The target is a BLUF domain-containing protein from Brevundimonas.

Target sequence: MTSPIERIVYRSDAVALSEGPIDVSGIVSTSVRNNAKRRVTGALALRDGTFVQVLEGDPEVLTALLETLEGDDRHRNVRVLARWPVQAQLFMGWAMALVDTRGLSAHHSKLLTQTGSGAQVTGVMIDLASARLGSMI

Starting nanobody, numbered sequentially along the chain: EVQLVESGGGLVQPGGSLTLSCAASGFTFNRWFSAWYRQAPGKKRELVAGINIMGKTKYMDSVKGRFTISRDNAKNSVYLQMNSLRAEDTAVYYCATTYVRKYLPHDVWGQGTLVTVSS

The two are predicted to dock like this:
């Protein structure tokens, strides 16, 4: 293994296709579809009509995946907050962790959907997942 | 400030076993992802085994079936049981963990513990 892995964080605007709820599981399926290199991990959250996703993996795989996600009808206005090399995939053990945003404080919601940097969004996602998973132990 | 302290390294014969331990000191925090990495002389550091907050594990192919990562949440400790050790397992082993503070993820690394597998 020679190259570091990368992390991408993006936001997008959720779209309710034709009629019905926002299709979170569809975005997850798109994120993990490619079986040739299944080393992509990450997290997805939906809050106030905004999707926020963290993607980690091989840079070339992530580029192709982002192009696929940009064409997905379940959201629009995909905007990348940050893309950078990292030493570890923080969401290892999940193909895509679905982060529950119910009861999120106004401050965390603002960081997640509006003002947070890529690193801050990643931290908020971990914090939310930890609080819900840890409290069930 | 959080510190990770590894223990359990040493000299062992091929086919032998060792248990590595990684205890956290400082304030109490939840480990989001914890892992053991190793680095042999002249080689790049590599992930050996990882365990996430849900207890899901992952192993590099060459250690699968021989090594087991586990955790004890009450002791805030992570362990690596290494069985059927081979010469190629000789390396400095590092414990690493990720936690979140002030909305930022932090990666904490131990100083490493040497494992030497030699007859």
């Amino acid at each position: 293994m020679t190259s570091p892995i990368e992390r991408i964080v993006y936001r997008s605007d959720a779209v309710a296709l034709s009629e019905g709820p926002i299709d979170v599981s569809g975005i997850v399926s798109t994120s993990v579809r490619n079986n040739a290199k299944r080393r992509v991990t990450g997290a997805l959250a939906l809050r106030d009509g905004t999707f926020v996703q963290v993607l980690e993996g091989d840079p070339e795989v992530l580029t192709a995946l982002l192009e696929t996600l940009e064409g997905d009808d379940r959201h629009r206005n995909v905007r990348v907050l940050a893309r950078w090399p990292v030493q570890a995939q923080l969401f290892m053990g999940w193909a895509m962790a679905l982060v529950d945003t119910r009861g999120l404080s106004a401050h965390h919601s603002k960081l997640l959907t509006q003002t947070g940097s890529g690193a801050q969004v990643t931290g908020v996602m971990i914090d939310l997942a930890s609080a819900r998973l840890g409290s069930m132990i | 400030e959080v510190q990770l302290v590894e223990s359990g390294g040493g000299l062992v014969q091929p086919g032998g076993s060792l248990t590595l331990s990684c205890a956290a000191s400082g304030f109490t925090f939840n480990r989001w992802f914890s892992a053991w990495y190793r680095q042999a002389p002249g080689k790049k550091r590599e992930l050996v085994a990882g365990i996430n907050i849900m207890g899901k594990t992952k192993y590099m192919d060459s250690v699968k079936g021989r090594f087991t990562i586990s955790r004890d949440n009450a002791k805030n400790s992570v362990y690596l049981q290494m069985n059927s050790l081979r010469a190629e397992d000789t390396a400095v082993y590092y414990c690493a963990t990720t936690y979140v503070r002030k909305y930022l993820p932090h990666d904490v690394w131990g100083q490493g513990t040497l494992v030497t597998v030699s007859s």

All structures here are computed, and every effect on binding is inferred from a model's assessment of the interface rather than measured.

## Variant 1: W32T

The nanobody's Trp32, in CDR1, hydrogen-bonds to the backbone of target Leu90 and lies against Phe91, Trp94, Ile126, Ala129 and Ser130. With threonine in its place, computed binding goes down, and the starting design remains the current lead. The model cannot place this variant reliably. Most likely threonine is too short to cover that largely hydrophobic surface or reach the backbone.

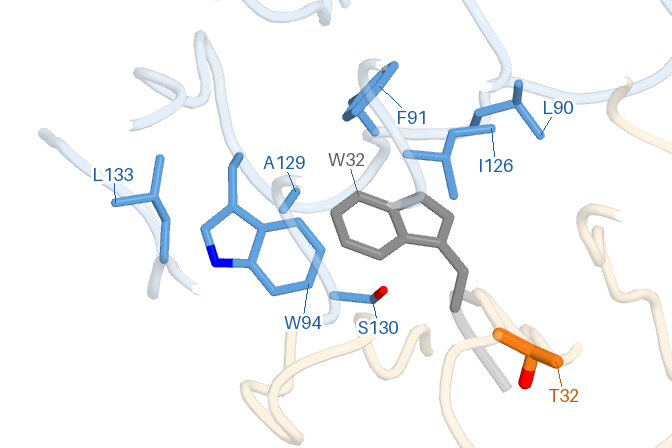
W32T, with the old side chain in gray, the new one in orange and target residues, including Leu90, Phe91, Trp94 and Ile126, in blue. Only one of the repeated predictions is pictured each time, with dashes for its possible hydrogen bonds; the text goes by what most predictions agree on, which may be fewer bonds.

## Variant 2: W32F and F33L

Here Trp32 becomes phenylalanine, and its neighbor Phe33, which touches target Met92, becomes leucine. The pair scores below the current lead and is dropped, again without a dependable binding geometry. Phenylalanine is aromatic but lacks the size and hydrogen-bond donor of an indole. That could explain the loss, though F33L may share the blame.

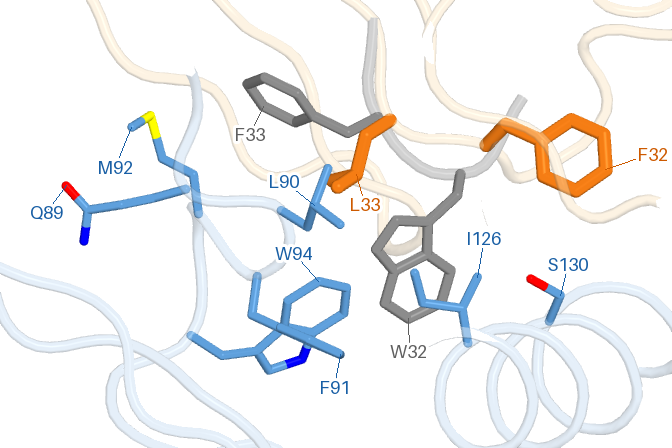
W32F and F33L laid onto the current lead's pose, near target Leu90, Phe91, Met92 and Trp94.

## Variant 3: K56F and K102D

Lys56 in CDR2 rests on target Gly93, while Lys102 in CDR3 has no consistent partner. Changing them to phenylalanine and aspartate is predicted to be helpful, and both mutations enter the current lead.

Phe56 still meets Gly93, and Asp102 makes no lasting contact. Glycine leaves its backbone exposed, which may suit a flat ring better than a flexible, charged chain. The pair also lowers the nanobody's net charge, however, so neither mutation can claim the gain alone.

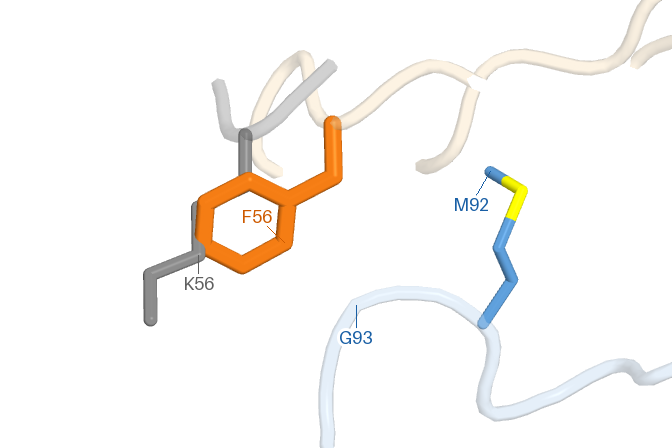
K56F beside target Met92 and Gly93.

## Variant 4: N52V

Asn52 in CDR2 sits against target Met92 and hydrogen-bonds to its backbone. Valine here comes out far behind in the prediction, so asparagine stays. No trustworthy complex emerges, but a valine side chain cannot form hydrogen bonds, and losing that polar anchor is the likely cost.

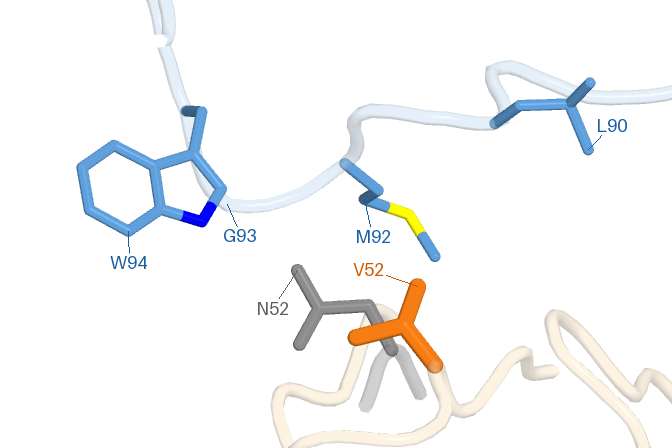
N52V with target Leu90, Met92, Gly93 and Trp94.

## Variant 5: L104S

Leu104 in CDR3 leans on Ala119 and Gln120 in a target helix. Shortening it to serine is predicted to weaken binding sharply, and leucine is retained. The variant's placement is uncertain. Presumably a small hydroxyl group cannot replace the nonpolar surface that leucine lays against the helix.

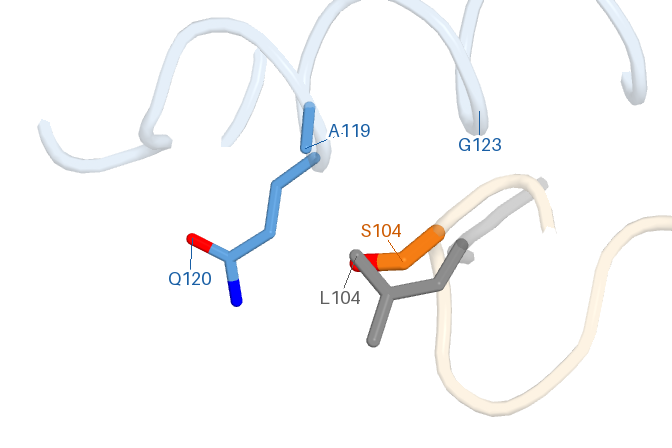
L104S next to target Ala119, Gln120 and Gly123.

## Variant 6: F33R and F56L

In the current lead, Phe33 touches target Ala88, Leu90 and Met92, and Phe56 covers target Gly93. With arginine and leucine in their respective places, computed binding drops steeply, and neither is kept. The model finds no convincing arrangement. I suspect the arginine, which would bring a charge to a nonpolar patch, but the two effects are not separated.

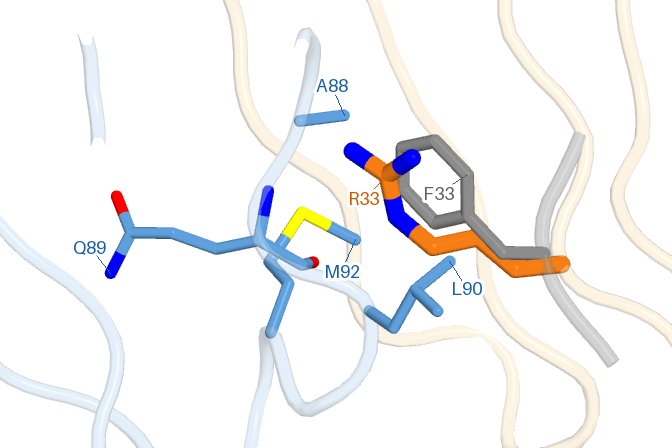
F33R superimposed on the current lead's pose, with target Ala88, Gln89, Leu90 and Met92.

## Variant 7: F56D

This time the nanobody's Phe56 changes alone, trading the ring over target Gly93 for aspartate. The variant scores far below the current lead and is discarded. There is no reliable structure to inspect, but a short carboxylate would probably have to shed water beside the target's loop while offering little packing in return.

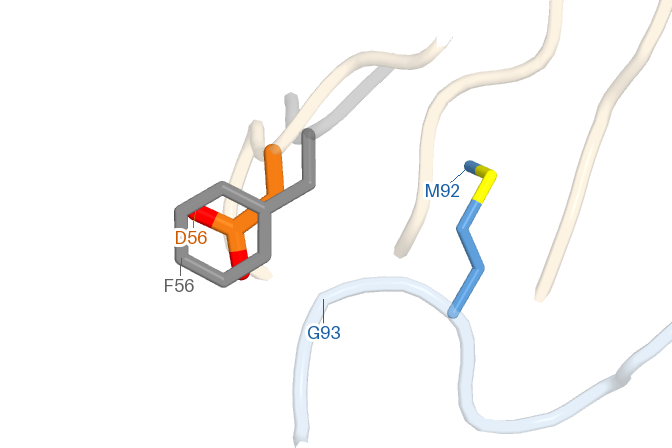
F56D alongside target Met92 and Gly93.

## Variant 8: F56H and Y103S

Histidine replaces Phe56 at target Gly93, and serine replaces CDR3's Tyr103, which hydrogen-bonds to target His108 and lies against that residue, Leu111 and Val124. Together they are predicted to be harmless but bring no gain, so the current lead stands.

His56 keeps the Gly93 contact. Ser103 still hydrogen-bonds to His108, although the ring's packing is gone. The polar interaction may be enough here, or one mutation may offset the other.

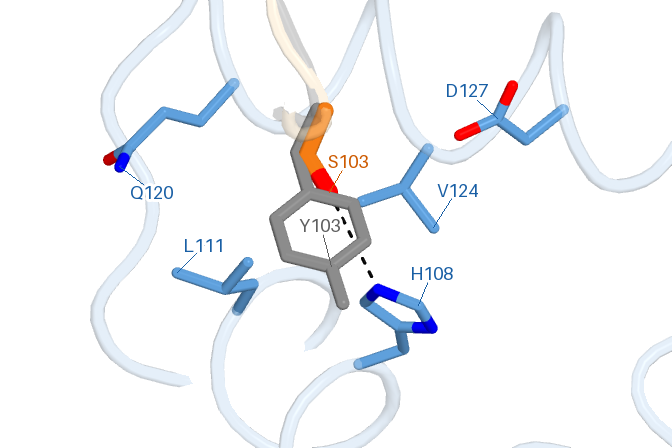
Y103S among target His108, Leu111, Gln120 and Val124.

## Variant 9: T98A and Y103M

Thr98 in CDR3, which touches target Leu90, becomes alanine, while Tyr103, at target His108, Leu111 and Val124, becomes methionine. The combination is predicted to be very harmful and is not carried forward. Its binding geometry is unresolved. Methionine lacks the hydroxyl that tyrosine and serine share, which is one possible reason, but trimming Thr98 could also matter.

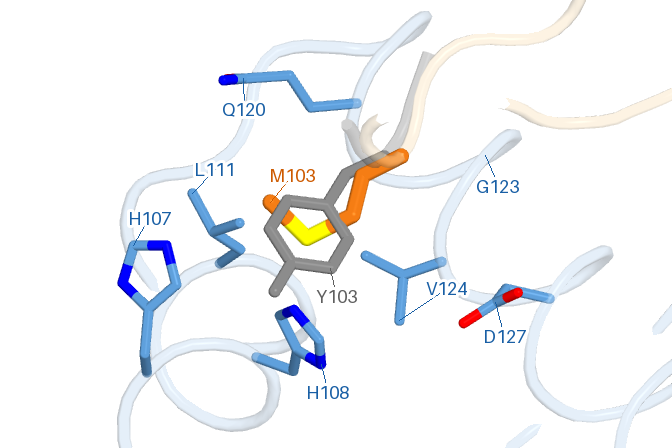
Y103M with target His107, His108, Leu111 and Val124.

## Variant 10: K58R

Lys58 in CDR2 lies along target Met92. Arginine at this position comes out ahead in the prediction and joins the current lead.

Arg58 preserves the Met92 contact and adds a hydrogen bond to target Gln89. It also approaches target Arg39, a like charge. The longer reach and extra donors of the guanidinium group seem to outweigh any repulsion.

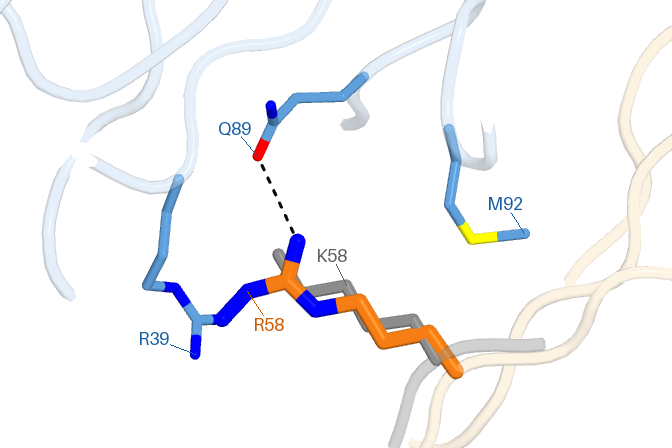
K58R near target Arg39, Gln89 and Met92.

## Variant 11: D107L

The nanobody's Asp107, in CDR3, has no persistent contact with the target. When it becomes leucine, computed binding goes up substantially, making this variant the current lead.

Leu107 only grazes target Gln87, Ala88 and Leu90. Elsewhere, the nanobody's Ile53 gains contact with target Trp94 and Ser130, and its Tyr103 gains a hydrogen bond to target His107. Its Trp32 and Thr98 stop packing against Leu90. Leucine's light contacts hardly explain so large a gain. Removing a charge near a nonpolar patch, or letting the interface settle differently, may matter more.

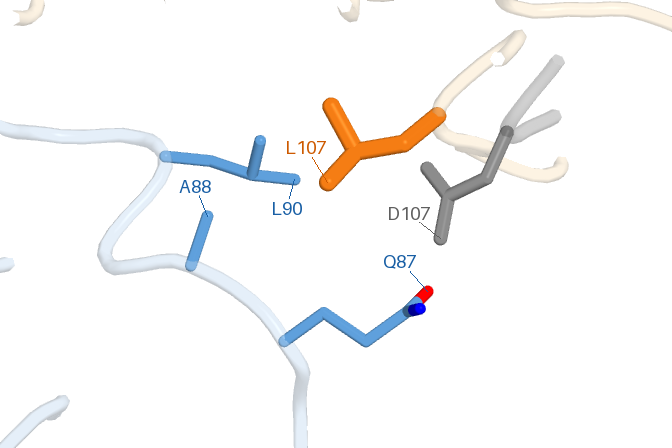
D107L beside target Gln87, Ala88 and Leu90.

## Variant 12: W32T and I53N

Threonine again replaces Trp32, which bridges the target's Leu90 loop and Ile126 helix. Asparagine also replaces CDR2's Ile53, which touches target Trp94, Ser130 and Leu133. This variant falls far behind in the prediction and is set aside.

Thr32 just brushes Ser130, and Asn53 makes a backbone-to-backbone hydrogen bond with the same residue. The nanobody shifts: its Arg31 forms a salt bridge with target Asp127, its Phe33 leaves target Ala88 and Leu90 for Phe91 and Ile126, and its Tyr37 loses a hydrogen bond to the backbone of target Gln87. The new interactions apparently cannot make up for the lost hydrophobic packing.

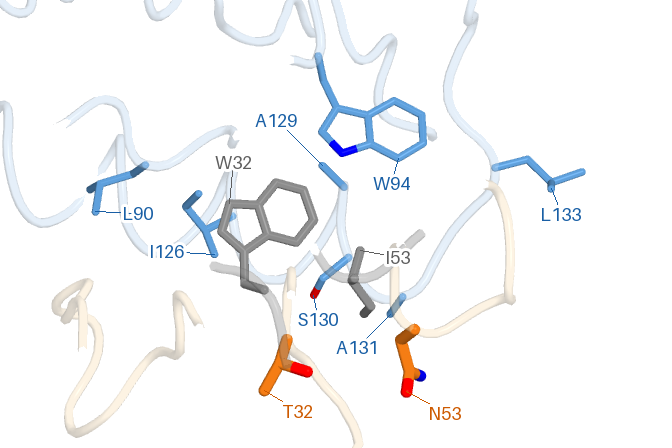
W32T and I53N with target Leu90, Trp94, Ile126, Ser130 and Leu133.

## Variant 13: Y103W

The nanobody's Tyr103 now hydrogen-bonds to target His107 and nestles among His108, Leu111, Gln120 and Val124. Enlarging it to tryptophan is predicted to weaken binding greatly, so tyrosine stays.

Trp103 hydrogen-bonds to His108 and packs only against that residue and Val124. Distant contacts change too: the nanobody's Trp32 and Thr98 regain packing with target Leu90 as Phe33 loses it, and Ile53 leaves target Trp94. Since serine is tolerated in variant 8, the trouble may be bulk, with the indole pushing the interface out of its preferred fit.

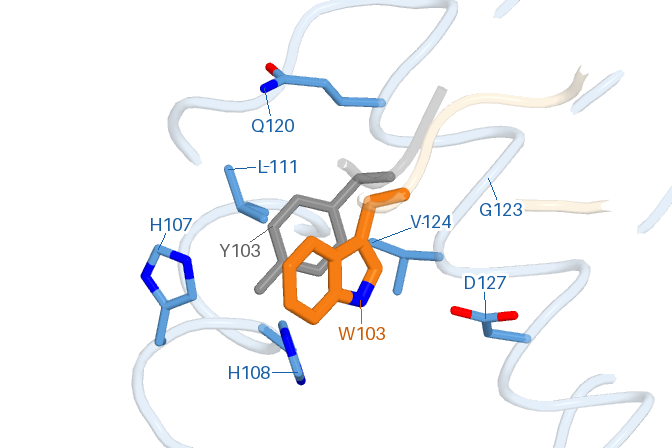
Y103W amid target His107, His108, Leu111, Gln120 and Val124.

## Variant 14: I53L

The nanobody's Ile53, against target Trp94, Ser130 and Leu133, is swapped for its isomer leucine. The result scores far below the current lead, which keeps isoleucine.

Leu53 holds on to Ser130 and Leu133 but misses Trp94. In CDR3, Tyr103 loses target Gln120 and Pro105 loses target Gly123, while the nanobody's Trp32 and Thr98 again pack against target Leu90. With size and hydrophobicity essentially unchanged, the position of the side chain's branch is probably what counts.

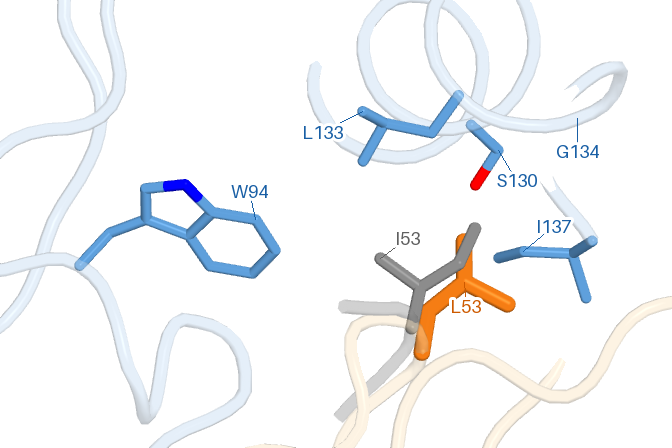
I53L next to target Trp94, Ser130 and Leu133.

## Variant 15: F56I

The nanobody's Phe56, now touching target Met92 and Gly93, becomes isoleucine. Computed binding is about level, and the current lead is unchanged.

Ile56 contacts only Gly93. The nanobody's Ile53 loses target Trp94, and its Arg58 is no longer close to target Arg39. An uncharged side chain of moderate bulk seems sufficient at position 56, with or without a ring. Losing the Trp94 contact carries no evident penalty here, so that loss alone may not explain I53L.

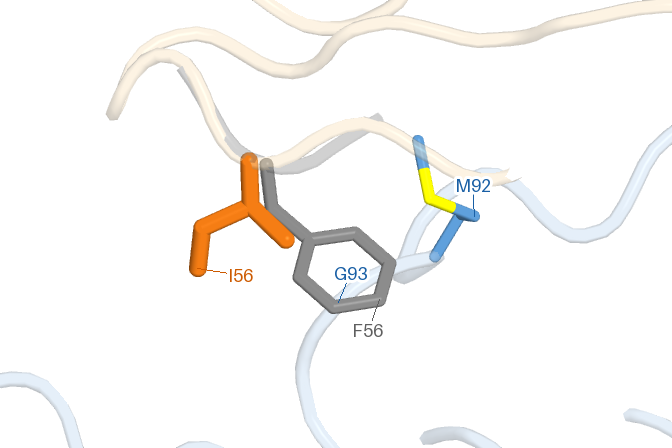
F56I against target Met92 and Gly93.

## The best design and what the target wants

Variant 11 is the best design overall. It carries K56F, K58R, K102D and D107L, scores far above the start and has a confidently predicted interface.

Final sequence: EVQLVESGGGLVQPGGSLTLSCAASGFTFNRWFSAWYRQAPGKKRELVAGINIMGFTRYMDSVKGRFTISRDNAKNSVYLQMNSLRAEDTAVYYCATTYVRDYLPHLVWGQGTLVTVSS

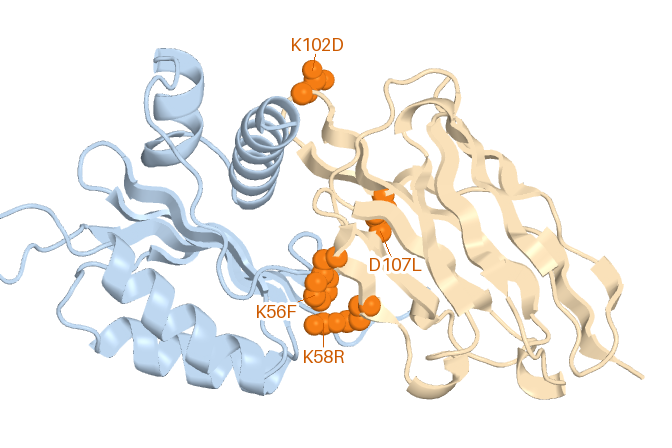
The whole final complex, with the target in pale blue, the nanobody in pale orange and the side chains that differ from the start as orange spheres.

The predictions favor a largely hydrophobic grip on the target's loop from Gln87 to Trp94 and its helix from Ala119 to Leu133, secured by hydrogen bonds to the loop's backbone. The nanobody's Trp32 supplies both broad packing and one such bond, while Asn52 and framework Tyr37 provide others. Around them, the best design keeps nonpolar Phe33 and Met54, and position 53 prefers isoleucine even over leucine. In CDR3, Val100, Leu104 and Pro105 cover the helix, although only Leu104 is varied. Tyr103 reaches the target's histidines, where a hydroxyl group appears to suit.

Elsewhere on the nanobody, the predictions favor an uncharged residue such as phenylalanine or isoleucine at 56, and leucine over aspartate at 107. They also prefer arginine to lysine at 58, although its hydrogen bond to target Gln89 is absent from the final model. They argue against shrinking Trp32 or Leu104, replacing Asn52 with valine, putting aspartate at 56 and enlarging Tyr103 to tryptophan.